Fitting a nanobody to a Nonomuraea anti-sigma factor

A methionine juts from a helix of the target, an anti-sigma regulatory factor (Ser/Thr protein kinase) from Nonomuraea, and all three binding loops of the starting nanobody meet around it. Every structure and every effect on binding described here is a computational prediction, not a measurement.

Target sequence: MKTLRFRLPDLPQVRQFVEEGARGAGMPEEAIADFVIAVNEVATNAVTHGTTDGQVRLWPDGDEIVVEVHDNGIWKPGPMPGSVGGMGLWVARMLALDLSLRVGDHGSTVVMRFQGKG

Starting nanobody: QVQLQESGGGLVQPGGSLRLSCTASESLYSFLAMGWYRQISGKERELVARIRLRISKIDYSDSVKGRFTITRDNTKNTVYLQMNSLKRGDTAVYYCNALSYSGGKFSNIWGQGTQVTVSS

This is the structural model for those sequences.
Amino acid sequence: MKTLRFRLPDLPQVRQFVEEGARGAGMPEEAIADFVIAVNEVATNAVTHGTTDGQVRLWPDGDEIVVEVHDNGIWKPGPMPGSVGGMGLWVARMLALDLSLRVGDHGSTVVMRFQGKG
Amino acid sequence: QVQLQESGGGLVQPGGSLRLSCTASESLYSFLAMGWYRQISGKERELVARIRLRISKIDYSDSVKGRFTITRDNTKNTVYLQMNSLKRGDTAVYYCNALSYSGGKFSNIWGQGTQVTVSS
């Protein structure tokens, strides 16, 4: 498991972190671009809608790569494309195999799954 | 600007079939997703079927599963909706939708809509 804490100015470092993690786990180069797009949208939501701090975690699970993005904010993204933060989640849902959201007393967690090794 | 052109709507009896087409003005490889929504008179627009193009997964609403099939032809930049076993409740304007990503910007693109009427 690899972990990075980040704030809004660190988004380029988040993209590099997850790109390197995906490559290290054997994700094909053509899939990495879409993977980075999905994670970037979720990470951007984490640090622009109610909190300044985010955490991204990345680990392999069998043939999949799991990415978890957590924020300590009180932000609750809407389920539809037109809502605050909804476009980013919608984009991520179109690119990930699976996306789940948990909202709790200690913030929000988005968990995404992607095909890893081809 | 990306454009979507729908065709194939019309009048059909209950139990009948129609095939809708939606042709994009550019390659389907430039989209994240493409599919169909419908608006039944007096109701909000709702998902019917969608292909998540980058991962080749298909989403159907529960109301059309088993009756409608979405497919694509990348060489013609076209997505098709085969509608079988049509019911009066399927009467609606059907809209093609695409989610594009270019230059770091996401866009929802909508067609003009095509009327499907299921009536005796």

Numbering runs sequentially along each chain, not by an antibody scheme. The methionine is target M94, and its neighbours V91 and L95 extend a hydrophobic patch bordered by the acidic D34 and E41. All mutations are in the nanobody, and the starting design is the first running best.

1. L32V/R52K/R54T/N108T alters all three loops. In CDR2, R52 lies against target M94 and hydrogen-bonds to the backbone of R93 and A96, while R54 forms a salt bridge with target D34 and rests on L95. Binder L32 and N108 make only glancing contacts. If these mutations were the only difference from the running best, would binding remain the same? No, it is predicted to fall sharply. No reliable pose emerges, perhaps because lysine and threonine cannot reproduce the reach and hydrogen bonding of the arginines.

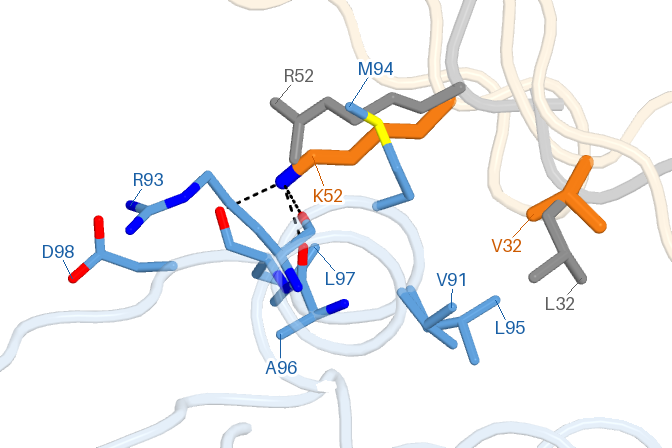
R52K and L32V are shown near target V91, R93, M94 and A96, with old side chains gray, new ones orange and target residues blue. Dashes in these pictures mark polar contacts in a single prediction; the text goes by what most predictions agree on, which may be fewer bonds.

2. N108S shortens a CDR3 residue that brushes target P81, M87 and W90. Does it strengthen the nanobody's hold? No, predicted binding stays roughly where it was, and the mutation is not kept. Serine grazes target P81, G82 and M87, while binder L99 loses its packing against target V91. One light contact seems to substitute for another.

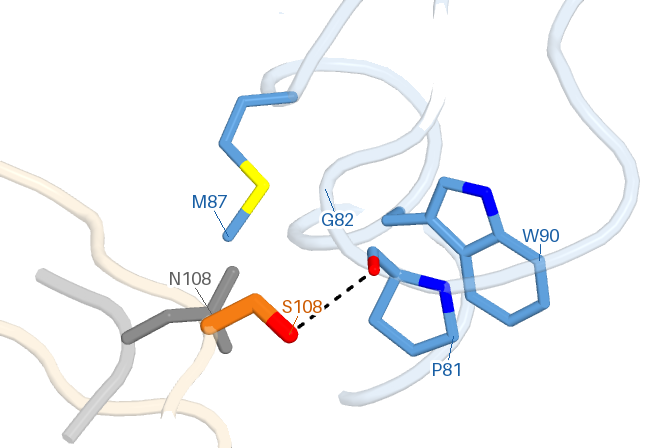
N108S is shown with target P81, G82, M87 and W90.

3. A33G removes a CDR1 methyl group that sits against target M94. Is predicted binding increased, decreased or unchanged? Essentially unchanged, so alanine stays. Glycine only skims M94, and binder F106 loses its packing on target I37. Gains elsewhere may compensate: binder R52 hydrogen-bonds to the backbone of target L97, and binder W110 meets target P81.

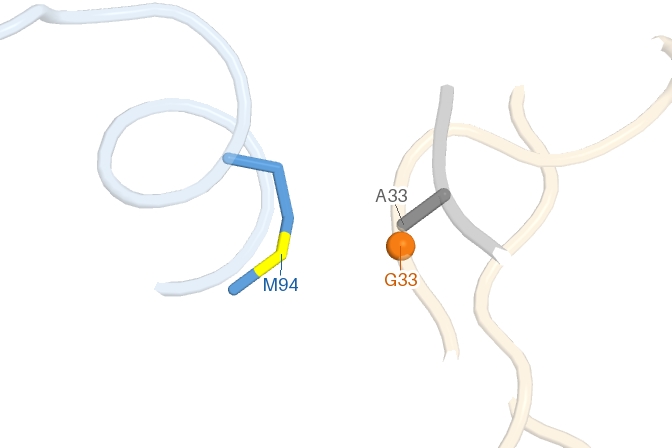
A33G is shown beside target M94.

4. L32V/R50S/R52W/L99F reworks the ring around target M94, which L32 brushes and R50, R52 and L99 press against. Is the expected effect on affinity enhancing, neutral or detrimental? Strongly detrimental, with no dependable placement of the nanobody. The aromatic rings may crowd the methionine, and the backbone hydrogen bonds made by R52 are probably lost.

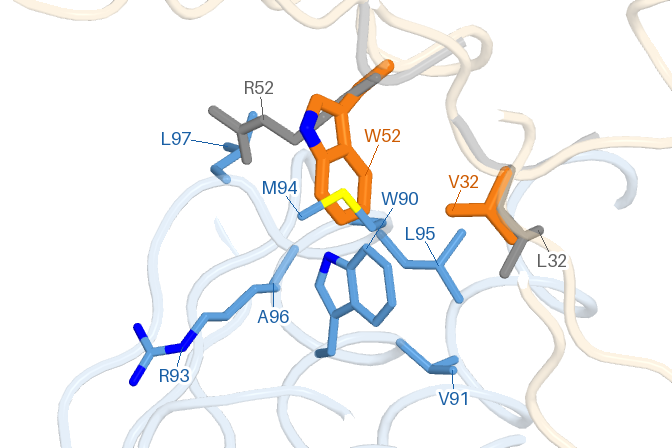
R52W and L32V are overlaid on the earlier pose near target V91, R93, M94 and A96.

5. A33Q/R50D/I55G/L99P replaces three residues touching target M94, along with I55, which lies on target L97. Would binding remain the same with these mutations? No, it is predicted to drop steeply, and the pose becomes uncertain. Proline could distort CDR3, aspartate reverses a charge and glycine gives up a hydrophobic side chain, but their effects cannot be separated.

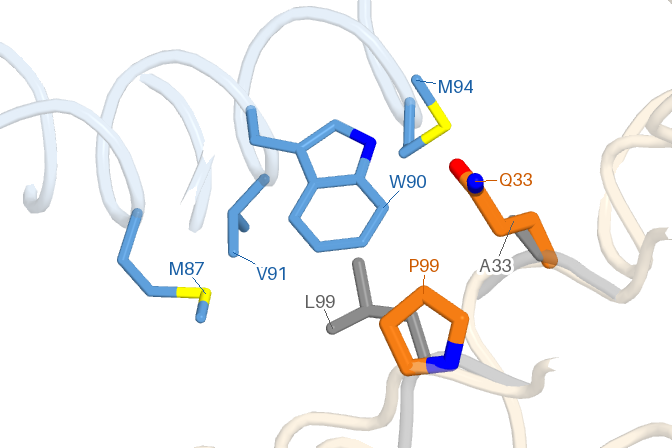
L99P and A33Q are overlaid on the earlier pose near target M87, W90, V91 and M94.

6. R50S trims a CDR2 arginine that leans on target M94. Does it tighten the grip? No, modelled binding gets far weaker, leaving no trustworthy pose. This mutation alone is enough for a large loss. Arginine offers a long packing surface as well as a charge, and serine is probably too short to cover the methionine.

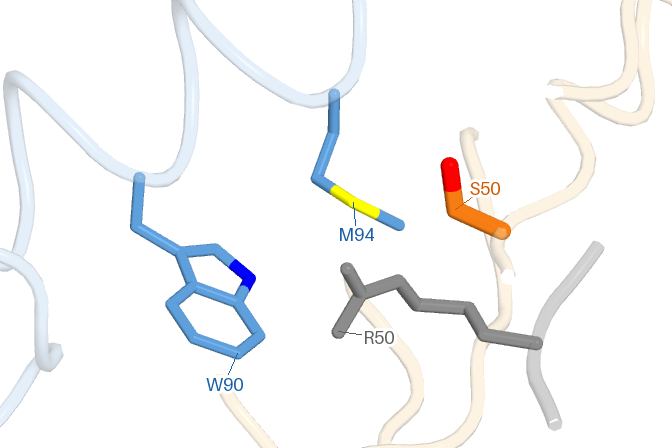
R50S is shown with target W90 and M94.

7. R50P/R52Y/R54Y/F106E replaces the arginines facing target M94 and D34, plus a CDR3 phenylalanine nestled among target I37, E41, M87 and V91. Is computed binding increased, decreased or unchanged? Greatly decreased, and no clear binding mode remains. Losing R50 may suffice, and glutamate would also bring a negative charge into a mostly oily site beside target E41.

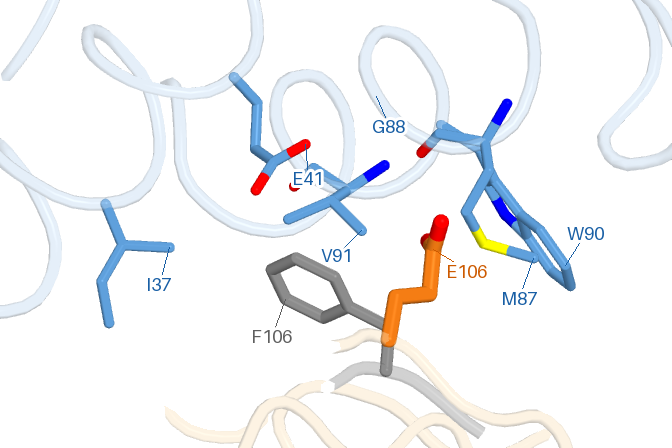
F106E is overlaid on the earlier pose near target I37, E41, M87 and V91.

8. L32W/R52Y/K57L/F106Y changes L32 and R52 beside target M94, K57 at the fringe of target L97, and F106 against target M87 and V91. Is the predicted effect on affinity enhancing, neutral or detrimental? Severely detrimental. Without a credible pose, the new contacts are unknown, though added bulk near M94 and the loss of R52's hydrogen bonds are plausible causes.

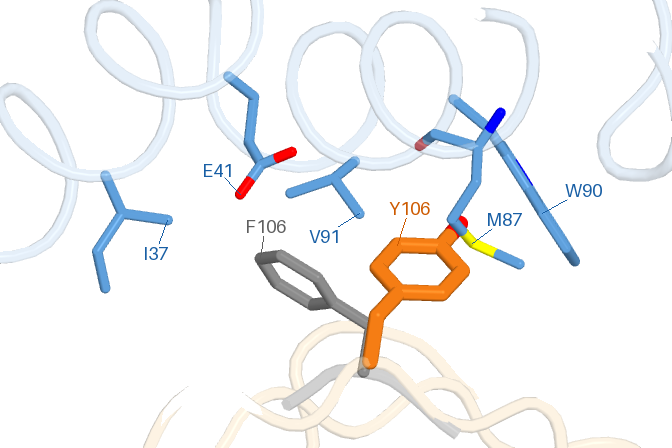
F106Y is overlaid on the earlier pose among target I37, E41, M87, W90 and V91.

9. R50P/R54L/L99M/F106L changes R50 and L99 on target M94, R54 at target D34, and F106 on target I37, E41, M87 and V91. Would binding match the running best? No, it is expected to be much weaker, and the nanobody finds no settled position. Leucine cannot form the salt bridge, and proline may disrupt the backbone at position 50, but no individual mutation can be judged from this group.

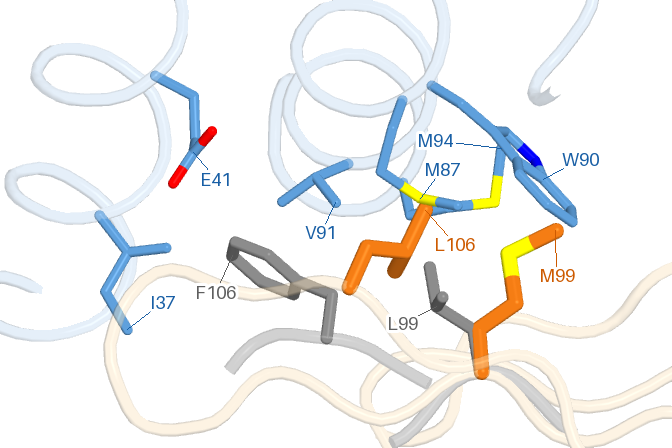
F106L and L99M are overlaid on the earlier pose near target I37, M87, V91 and M94.

10. L32A/R50K/R54Y/L99W alters three neighbours of target M94 and the partner of target D34. Does it strengthen the hold? No, predicted binding weakens greatly, with no convincing pose, so the starting design remains the running best. Keeping a positive charge at position 50 is not enough here, possibly because the salt bridge is gone and tryptophan overfills the space L99 occupied.

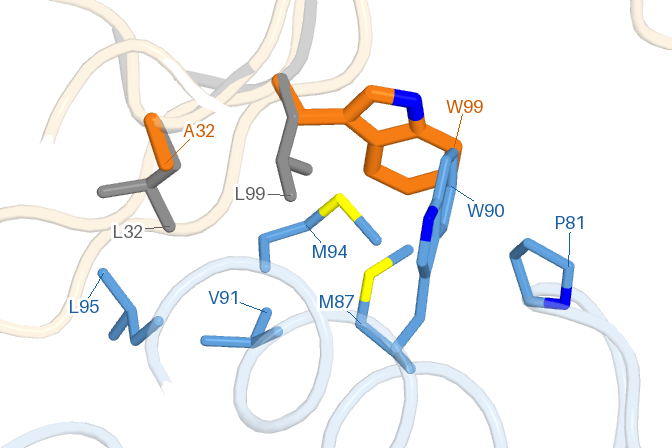
L99W and L32A are overlaid on the earlier pose near target W90, V91, M94 and L95.

11. F106L puts a branched side chain in place of the ring that contacts target I37, E41, M87 and V91. Is predicted binding increased, decreased or unchanged? Increased, and this design becomes the running best. Leucine keeps only the packing on M87 and V91, and binder L99 loses its packing on target V91. The contacts do not explain the gain, although a smaller hydrophobic group may fit with less strain. The loss in design 9 therefore probably came from the accompanying mutations.

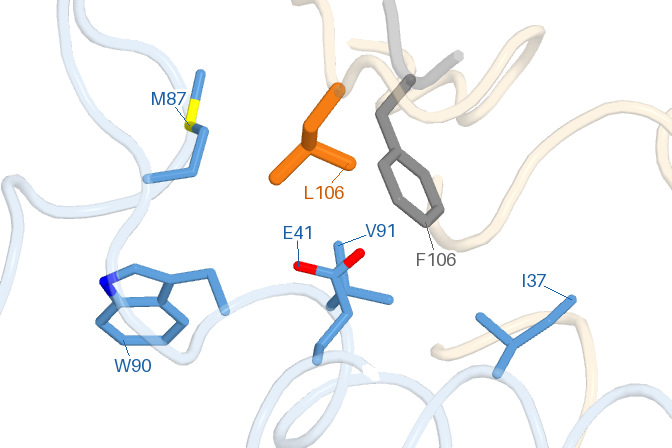
F106L is shown with target I37, E41, M87, W90 and V91.

12. S102R adds a long, charged side chain at a CDR3 position with no consistent target contact. Is the modelled effect on affinity enhancing, neutral or detrimental? Neutral, and serine stays. Arginine finds no lasting partner either, which likely explains why it matters so little.

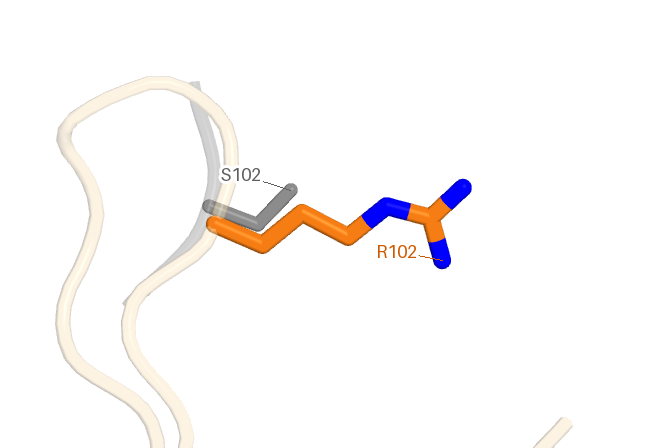
S102R is shown with no target residue close enough to draw.

13. F31I/A33G/S56N/I58M spans CDR1 and CDR2. A33 now only grazes target M94, and the other three have no persistent target contact. Would binding stay the same? No, it is predicted to increase, and all four join F106L in the running best. The mutated residues gain no contacts, but framework residues Y37 and R45 settle against target M80, and binder N108 hydrogen-bonds to the backbone of target P81. This suggests an indirect change in loop shape or seating. A33G alone was neutral in the starting design, and no single mutation can take the credit.

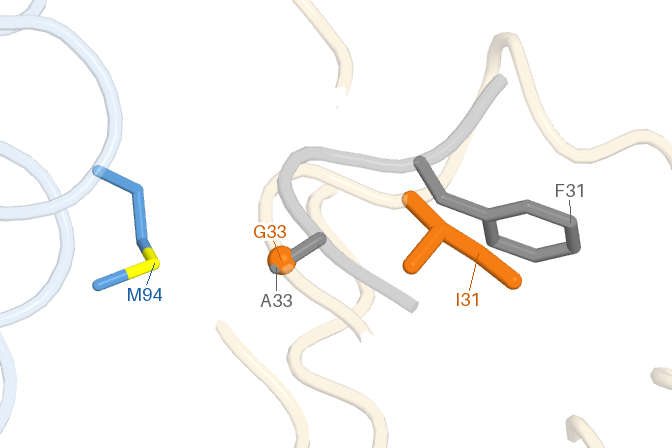
A33G and F31I are shown with target M94.

14. N108S now replaces an asparagine that both rests on target P81 and hydrogen-bonds to its backbone. Does it strengthen the hold in this setting? No, computed binding stays about level, and asparagine is retained. Serine keeps the packing without the hydrogen bond, suggesting that this bond adds little.

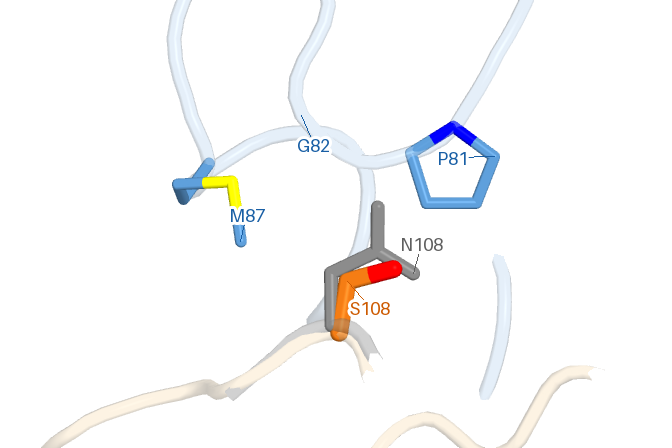
N108S is shown with target P81, G82 and M87.

15. Y101W/G104Y/L106Y/N108L adds bulk along CDR3. Y101 now lies against target I37 and V91 and hydrogen-bonds to E41, which binder G104 brushes. L106 covers target M87 and V91, and N108 holds target P81. Is predicted binding increased, decreased or unchanged? Greatly decreased, so none is kept. Y106 hydrogen-bonds to target E41 and L108 contacts target P81 and M87, but W101 and Y104 find no stable partner. Binder L99 trades target P81 and M94 for V91. The new contacts apparently cannot make up for those lost.

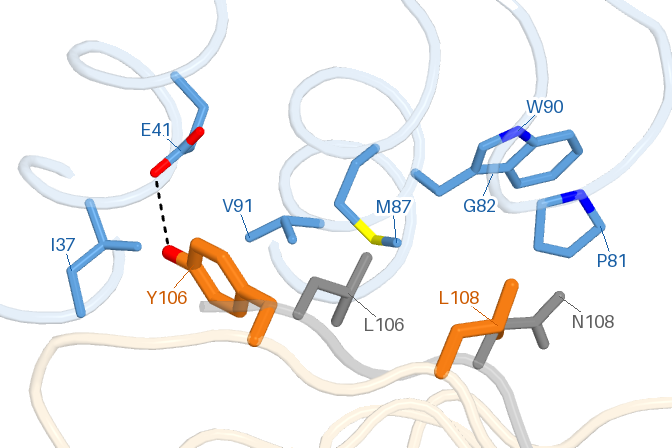
L106Y and N108L are shown with target E41, P81, M87 and V91.

16. Y101P replaces just the tyrosine that links target I37, V91 and E41. Is the expected effect on affinity enhancing, neutral or detrimental? Strongly detrimental, and tyrosine stays. Proline makes no steady contact, and binder I55 and L99 lose their packing on target L95 and P81, respectively, although new packing appears on target W90, V91 and E41. Losing both ring and hydroxyl is the likely cause, and proline may also bend the loop.

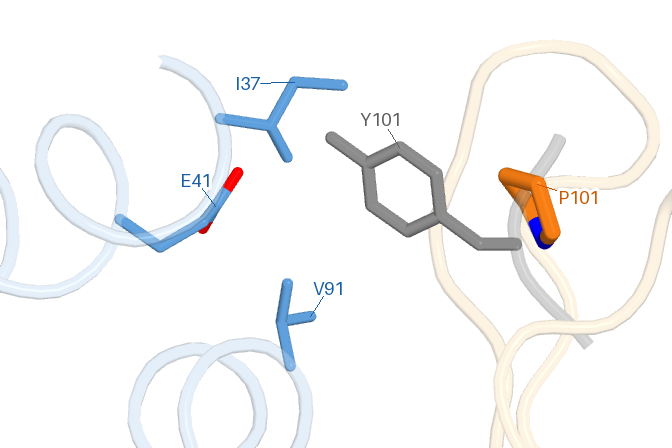
Y101P is shown with target I37, E41 and V91.

The best design overall is design 13, which carries F31I/A33G/S56N/I58M/F106L. It is predicted to bind better than the start, with a confidently modelled interface.

Final nanobody: QVQLQESGGGLVQPGGSLRLSCTASESLYSILGMGWYRQISGKERELVARIRLRINKMDYSDSVKGRFTITRDNTKNTVYLQMNSLKRGDTAVYYCNALSYSGGKLSNIWGQGTQVTVSS

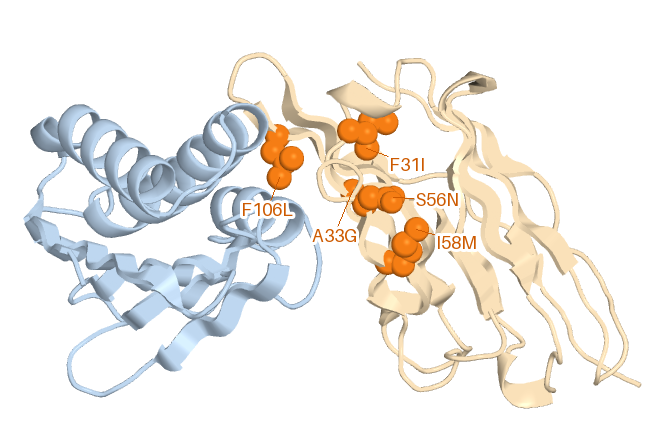
The final complex is shown with the target pale blue, the binder pale orange and side chains that differ from the start as orange spheres.

The predictions favor a binder that surrounds target M94 with leucines at 32 and 99 and long arginines at 50 and 52. R52 also hydrogen-bonds to the backbone of target A96 and L97, R54 pairs with target D34, and I55 covers target L95 and L97. In CDR3, they favor tyrosine at 101, with its ring on target I37 and V91 and a hydrogen bond to E41, and leucine over phenylalanine at 106, against target M87 and V91. Binder Y37, R45 and N108 extend the interface onto target M80 and P81, with serine tolerated at 108.

The evidence is clearest for R50, Y101 and L106, where single mutations change predicted binding. The other preferences rest on contacts and grouped mutations. The predictions argue against shortening R50 or putting proline at 101 and, less certainly, against removing the other CDR2 arginines or crowding target M94 with large aromatic rings.